# Reshaping a minibinder against a SnoaL-like protein

The target is a SnoaL-like protein from Bacillales: MNNNQELLIWMNKMAVIETVSKFAYYADSREWESLQQLFTEEVTVDYTSLAGGEPITIPASMLMDNWKQSLTPLKATQHLISNHIVDFENEDRAVCRAYFQAQHDFPNSFGGSQWTLGGKYLFRFVKEHDQWKITELVMTAVWASGNQNIMNLASQHN

The starting binder has 66 residues: MPPFYGSFDAQIAQIILRRFEASGDPADLELLHDVVLAIANGSNDPEERAAARRFLRDFFRRYRRR

The predicted pose of the binder on its target:
């Protein structure tokens, strides 16, 4: 591998990592159009570590609708993503593994206002028109702390 | 991302159902069937599995999927 090839790999690693940062930032900022543009038209989503089921492949717009519905009623959310490991399968496909902590804030009269979920993400990417886009998202929940009932309370007060 | 607890697949099914009821698009009906089947086969909650099986039996008779 020559120096130009190594530089391109590093530039692509940085682009993948920045896409993961944008994923968290746009969701927490409620920038749904920008968030949707980070995904391929259809995306495979696997949240089965929490409730079972099977991974599902859906239009990215439906994933945006789900997150919009779930996150918007919360006073604040903050997804912190770290410990990125990027592997390239070829010039057009990549995988990023990372840790996350997702903080949720919803003041209420029934209990604590905060809930934190900690876990791991696996993102799969394809390169479309010189952009790395997320085509698969796997969330693995590892731990949680605080009052998870705020998620139910927020959904009821929409 | 929320919802990390409870059934993500069931929440997606509700979104698909609302879109299908508004649009009538057969692609939404096909996707709804696939997602509800995923719930019936794999949800950790037996009540949710049972509800998904009832939905498959009752709802899709009205719309006839092939």
């Amino acid at each position: 591998m020559n120096n130009n090839q190594e530089l391109l790999i590093w530039m692509n690693k940085m682009a993948v990592i920045e896409t993961v940062s944008k994923f968290a930032y746009y969701a927490d900022s409620r920038e749904w159009e920008s968030l949707q543009q980070l995904f391929t038209e259809e995306v495979t989503v696997d949240y089965t570590s929490l409730a079972g089921g099977e991974p599902i492949t859906i239009p990215a717009s439906m994933l945006m609708d789900n997150w919009k519905q779930s996150l918007t009623p919360l006073k604040a959310t903050q997804h912190l993503i770290s410990n990125h490991i990027v592997d390239f399968e070829n010039e057009d496909r990549a995988v990023c593994r990372a840790y996350f902590q997702a903080q949720h804030d919803f003041p209420n009269s029934f209990g604590g206002s905060q809930w934190t979920l900690g876990g791991k993400y696996l993102f799969r990417f394809v390169k479309e028109h010189d952009q790395w886009k997320i085509t698969e998202l796997v969330m693995t929940a590892v731990w949680a702390s605080g009052n998870q009932n705020i998620m139910n309370l927020a959904s009821q007060h929409n | 991302m929320p919802p990390f607890y409870g059934s993500f697949d069931a929440q997606i099914a509700q979104i698909i159902l609302r879109r299908f009821e508004a649009s009538g698009d057969p692609a939404d009906l096909e996707l709804l069937h696939d997602v509800v089947l995923a719930i019936a086969n794999g949800s950790n909650d037996p009540e949710e599995r049972a509800a998904a099986r009832r939905f498959l039996r009752d709802f899709f008779r009205r719309y006839r999927r092939r």

The binder's first helix lies against target Ile56 and Ile58, on a strand, and the target helix bearing Met62, Asp65 and Asn66. Its second helix shares this surface, and the following loop meets target Ala51 to Gly53. All structures are predictions, and binding outcomes are computed from their interfaces rather than measured.

Each variant makes one or more replacements in the template, the best binder so far. Residues belong to the binder unless marked as the target's.

## The helices and the adjoining loop

With p.Gln11Thr, predicted binding is far weaker. Gln11, in the first helix, hydrogen-bonds to target Asn66. The shorter, branched threonine may not reach that partner, though the variant cannot be placed reliably.

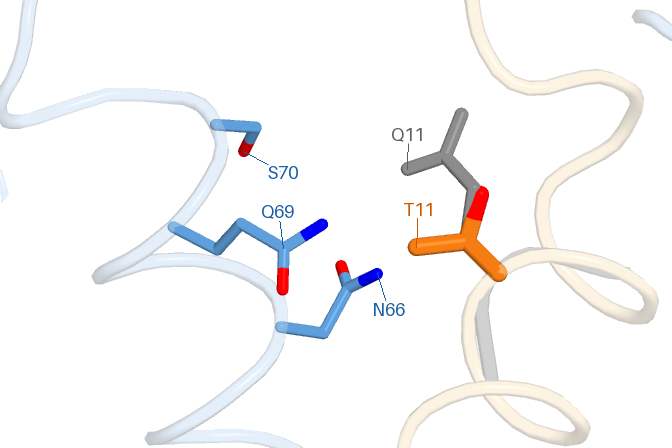
Close-up of p.Gln11Thr, with the old side chain gray, the new one orange, and target Asn66, Gln69 and Ser70 blue. In every panel, a dashed line is a polar contact in that particular model; some don't hold up in repeat predictions, and the text doesn't count them.

The replacement p.Ser43Ala gives higher predicted affinity and enters the template. Serine and alanine at this loop position both only graze target Ala51, Gly52 and Gly53, so the contacts do not explain the gain.

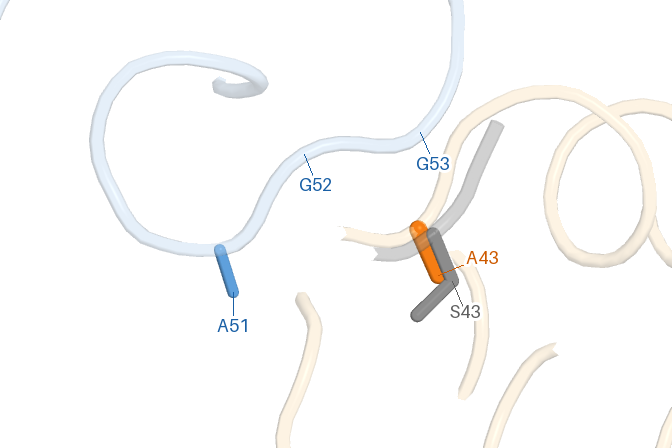
p.Ser43Ala beside target Ala51, Gly52 and Gly53.

Combining p.Ile12Leu, p.Arg18Ala and p.Val35Met makes predicted binding much weaker. In the template, Ile12 and Val35 both rest against target Ile56, and Arg18 hydrogen-bonds to target Gln69. No dependable complex emerges, and either altered packing or the missing bond could be responsible.

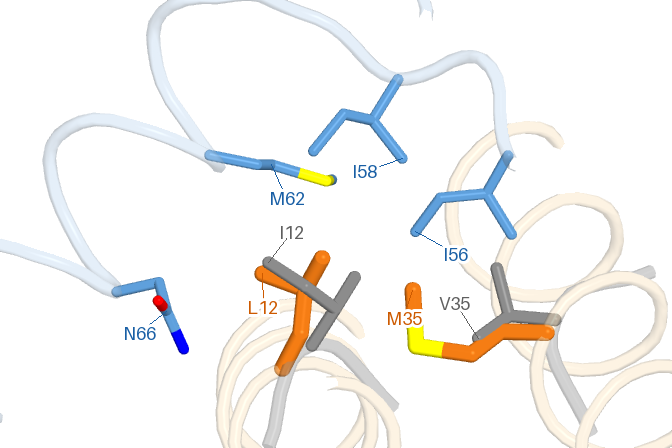
p.Ile12Leu and p.Val35Met with target Ile56, Ile58, Met62 and Asn66.

Predicted affinity is lower for p.Phe8Met. The ring of Phe8, early in the first helix, sits among target Val45, Tyr47, Ile56, Leu63 and Asn66. Methionine keeps the first two and reaches target Trp67 but leaves the others, suggesting that its slimmer chain fills this template's pocket less fully.

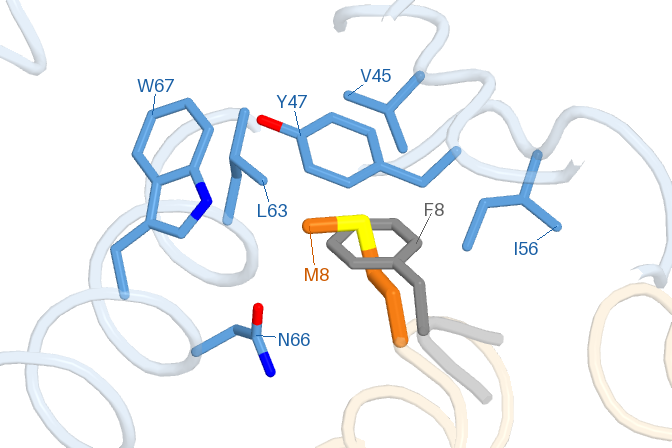
p.Phe8Met among target Val45, Tyr47, Ile56, Leu63, Asn66 and Trp67.

Together, p.Ile15Met, p.Leu31Glu and p.Gly42Ser give far weaker predicted binding and an uncertain placement. Ile15 ordinarily lies against target Asp65 and Asn66, Leu31 covers target Ile58 and Met62, and Gly42 shares a backbone hydrogen bond with target Gly53. Burying glutamate against hydrophobic residues is one plausible cost.

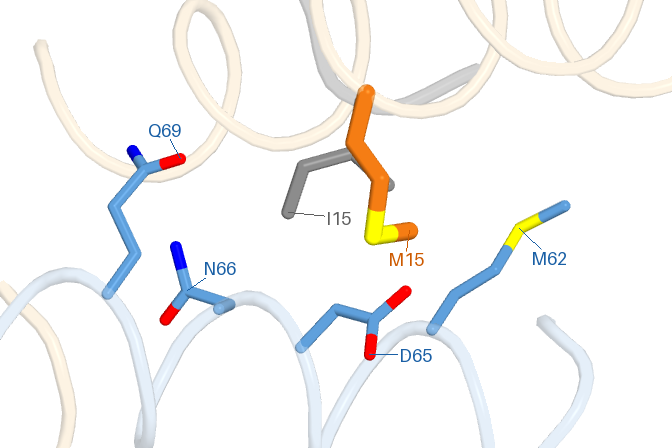
p.Ile15Met, overlaid on the template's pose, near target Met62, Asp65, Asn66 and Gln69.

A variant carrying p.Arg18Asn, p.Ala38Val and p.Ala43Asn has much lower predicted affinity. It shortens the side chain that reaches target Gln69 and enlarges those beside target Glu54 and the preceding loop. Without a trustworthy structure, the cause stays open.

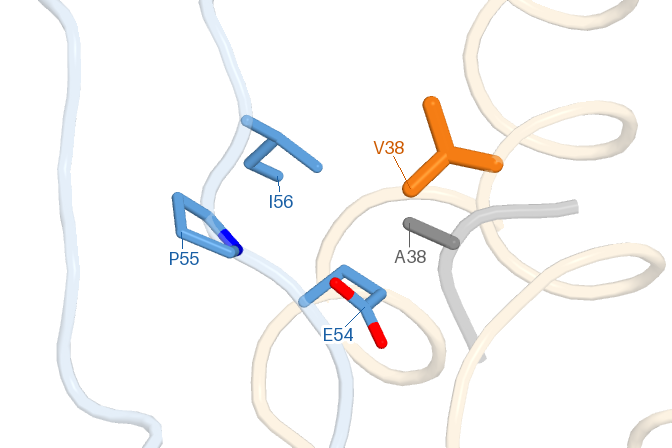
p.Ala38Val next to target Glu54, Pro55 and Ile56.

## The loop edge and the hydrophobic pocket

Predicted binding is essentially unchanged by p.Asn44Phe, and the template stays. Phenylalanine preserves the backbone hydrogen bond to target Ala51, which needs no particular side chain, and adds contact with target Leu50 and Gly52 to no evident benefit.

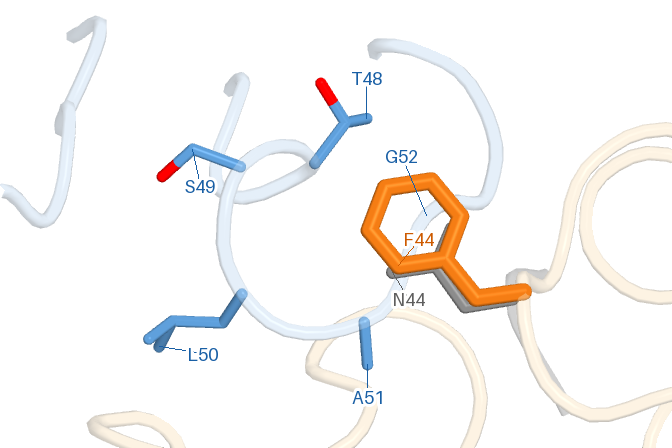
p.Asn44Phe alongside target Thr48 to Gly52.

With p.Phe8His, p.Gln11His and p.Ala43Lys, predicted affinity is far lower, and the binder finds no convincing position. A more polar ring may suit the pocket at target Val45 and Tyr47 poorly. The bond from position 11 to target Asn66 is also at risk, while lysine adds charge to the loop.

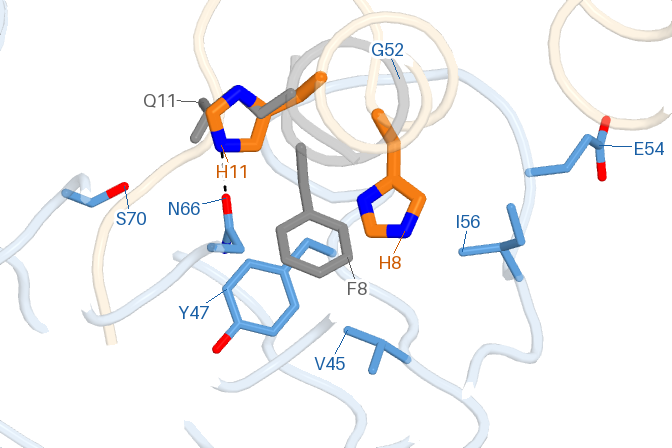
p.Phe8His and p.Gln11His with target Val45, Tyr47, Ile56 and Asn66.

Pairing p.Gln11Arg with p.Asn44Phe makes predicted binding weaker. Arg11 still hydrogen-bonds to target Asn66 and also leans on it, while Phe44 again covers target Leu50 to Gly52. Since Phe44 alone is neutral, arginine seems the liability here, although its contacts do not show why.

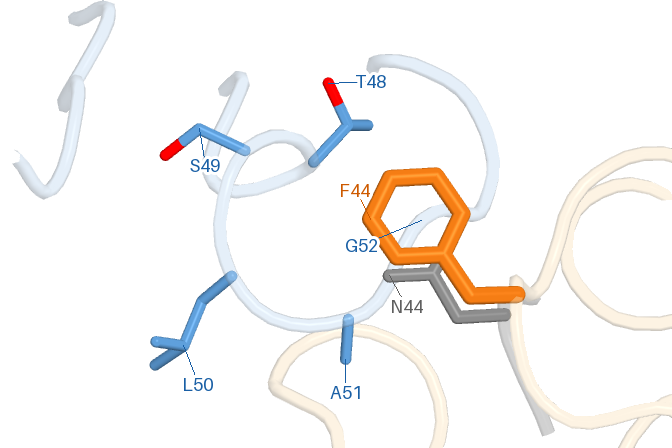
p.Asn44Phe near target Leu50, Ala51 and Gly52.

Predicted affinity holds about level with p.Ile16Leu, p.Ala38Ile and p.Asn44His, which are not retained. Leu16 keeps contact with target Met62, which Ile12 now also touches. Ile38 extends from target Glu54 to Gly53, and His44 adds a hydrogen bond to the backbone of target Gly52. These gains may be offset as Asp9 and Arg19 lose hydrogen bonds to target Glu54 and Ser61, respectively.

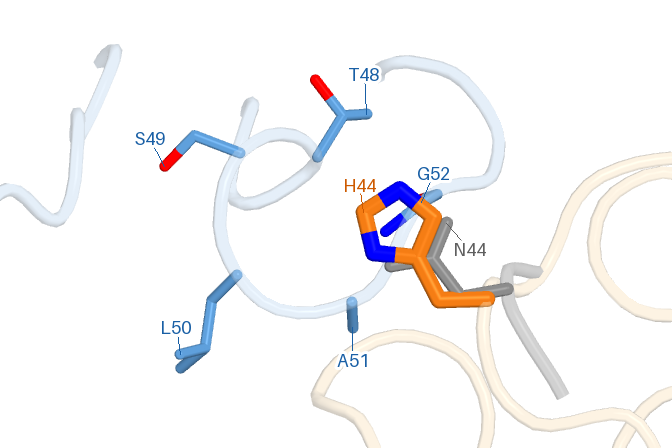
p.Asn44His beside target Thr48 to Gly52.

The combination of p.Phe8Tyr, p.Ile15Val and p.Arg18Ser yields much weaker predicted binding. It brings a hydroxyl to a largely hydrophobic pocket and shortens side chains that meet target Asp65, Asn66 and Gln69. Any of these could matter, and the modelled complex is too uncertain to say which.

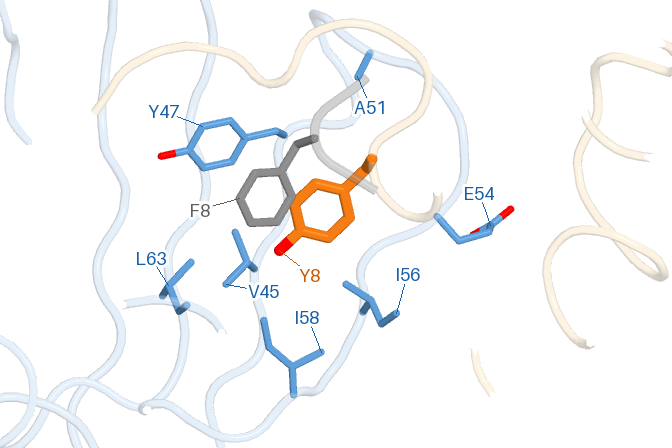
p.Phe8Tyr among target Val45, Tyr47, Ile56, Ile58 and Leu63.

For p.Ala38Lys, p.Asn41Phe and p.Ala43Tyr, predicted affinity is far lower. Ala38 sits against target Glu54, Asn41 skims that residue, and Ala43 brushes the target loop. Bulky replacements might crowd this edge, but there is no reliable structure to confirm it.

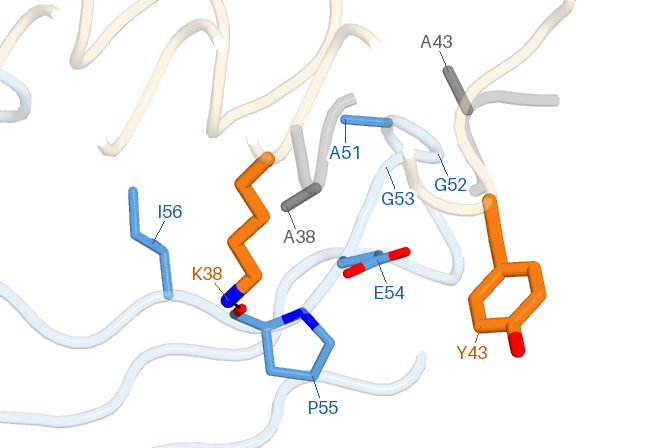
p.Ala38Lys and p.Ala43Tyr along target Ala51 to Ile56.

## The first helix and its surroundings

On its own, p.Ile12Leu makes predicted binding far weaker. Leucine still touches target Ile56 and Ile58 but loses target Asn66, and Phe8 loses target Ile56. Moving a single branch point apparently disturbs neighbouring packing too, and could suffice to explain the earlier variant containing Leu12.

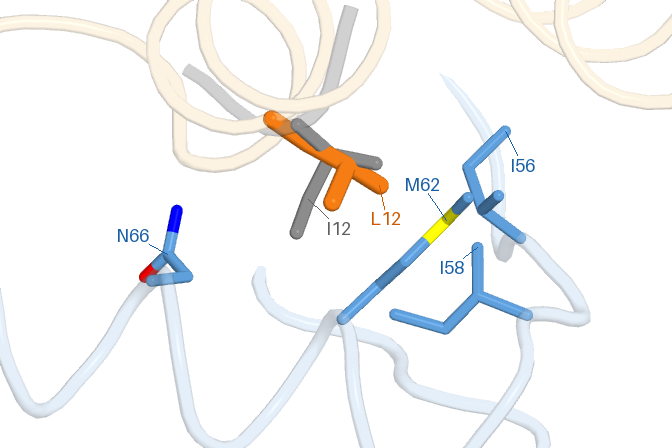
p.Ile12Leu with target Ile56, Ile58, Met62 and Asn66.

Predicted affinity is much lower when p.Phe8Met accompanies p.Gln11Arg, and no credible binding arrangement appears. Both original residues contact target Asn66, so changing them together may unsettle that stretch of this template.

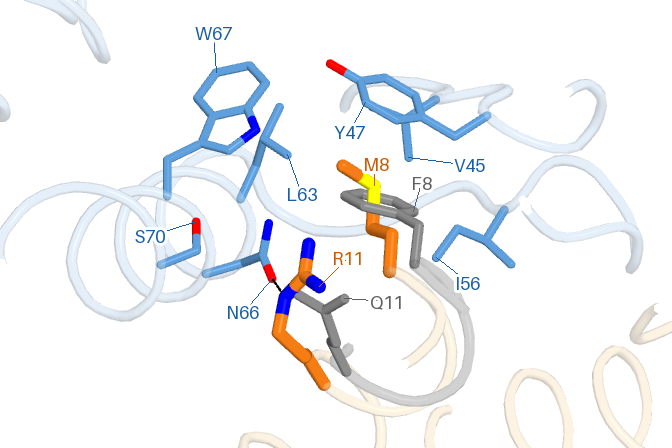
p.Phe8Met and p.Gln11Arg near target Tyr47, Asn66, Trp67 and Ser70.

Combining p.Asp9Gln, p.Gln11Arg and p.Asn44Phe gives stronger predicted binding, and all three enter the template. Gln9 gives up aspartate's contact with target Ile56 and its hydrogen bond to the backbone of target Glu54, merely grazing the target loop. Arg11 keeps the bond to target Asn66 and reaches target Ser70, while Phe44 spreads over target Ser49 to Gly52.

Only Gln9 distinguishes this variant from the earlier Arg11 and Phe44 pair, so it makes the difference in this setting. Removing a negative charge near target Glu54 may relieve repulsion.

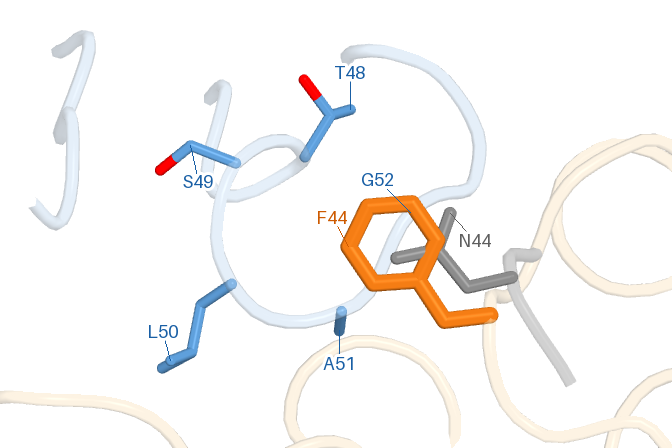
p.Asn44Phe with target Ser49, Leu50, Ala51 and Gly52.

With p.Gly6Asn and p.Phe8Met, predicted affinity is higher, and both are carried forward. Gly6, in the loop before the first helix, has no steady partner, whereas Asn6 hydrogen-bonds to target Asn152 and the backbone of target Met151. Met8 keeps target Tyr47 and Asn66, trading the ring's other contacts for target Trp67. The new bonds may outweigh a cost of methionine, or the altered template may suit it better.

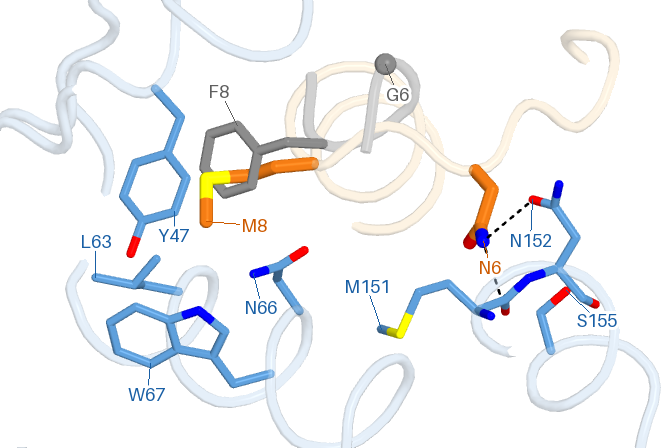
p.Gly6Asn and p.Phe8Met with target Tyr47, Asn66, Trp67, Met151 and Asn152.

Introducing p.Arg19Glu, p.Asp28Ile and p.Val35Ile leaves predicted binding far weaker and the binder's position unresolved. Arg19 forms a salt bridge with target Asp65 and a hydrogen bond with target Ser61, so glutamate could turn attraction into repulsion. The second-helix replacements, near target Met62 and Ile56, may contribute too.

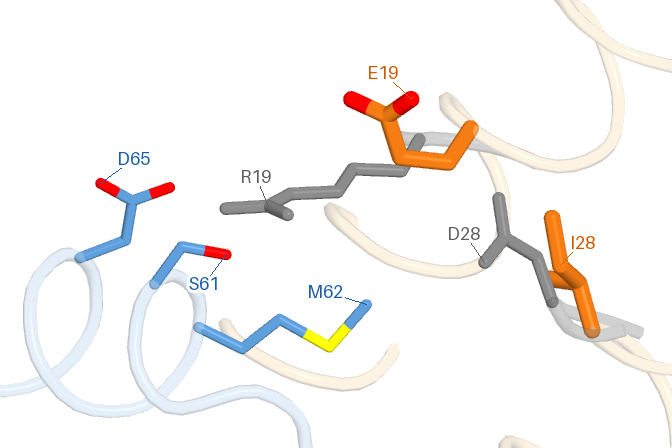
p.Arg19Glu and p.Asp28Ile, overlaid on the template's pose, near target Ser61, Met62 and Asp65.

## The interface as a whole

The best design carries p.Gly6Asn, p.Phe8Met, p.Asp9Gln, p.Gln11Arg, p.Ser43Ala and p.Asn44Phe. Its interface is modelled with confidence, and its predicted binding is far stronger than the starting binder's.

Its sequence is: MPPFYNSMQARIAQIILRRFEASGDPADLELLHDVVLAIANGAFDPEERAAARRFLRDFFRRYRRR

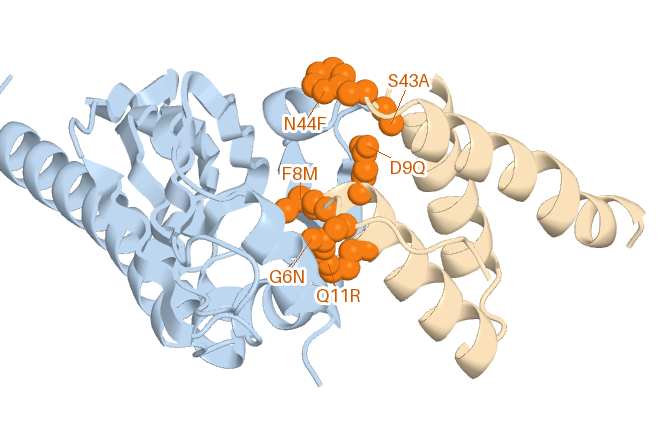
The final complex, with the target pale blue, the binder pale orange, and side chains that differ from the start as orange spheres.

The predictions favor a hydrophobic centre in which Ile12, Ile15, Ile16, Leu31 and Val35 cover target Ile56, Ile58 and Met62. The clearest preference is for isoleucine over leucine at position 12. Position 8 suits a nonpolar side chain against target Tyr47, with methionine appearing in an improvement only alongside Asn6, Gln9, Arg11 and Phe44.

Around that centre, they favor hydrogen-bonding side chains at positions 6 and 11, facing target Asn152 and Asn66, and positive Arg19 opposite target Asp65. Arg11 fares best with neutral Gln9, which in the final model bonds to the backbone of target Ala51. In the loop, Gly42 and position 44 supply backbone hydrogen bonds, alanine suits position 43, and position 44 accepts varied side chains.

The predictions argue against Leu12 and Thr11. Less certainly, because these changes come in combinations, they also discourage polar rings at position 8, acidic residues at positions 19 and 31, and several bulky replacements together along the target loop.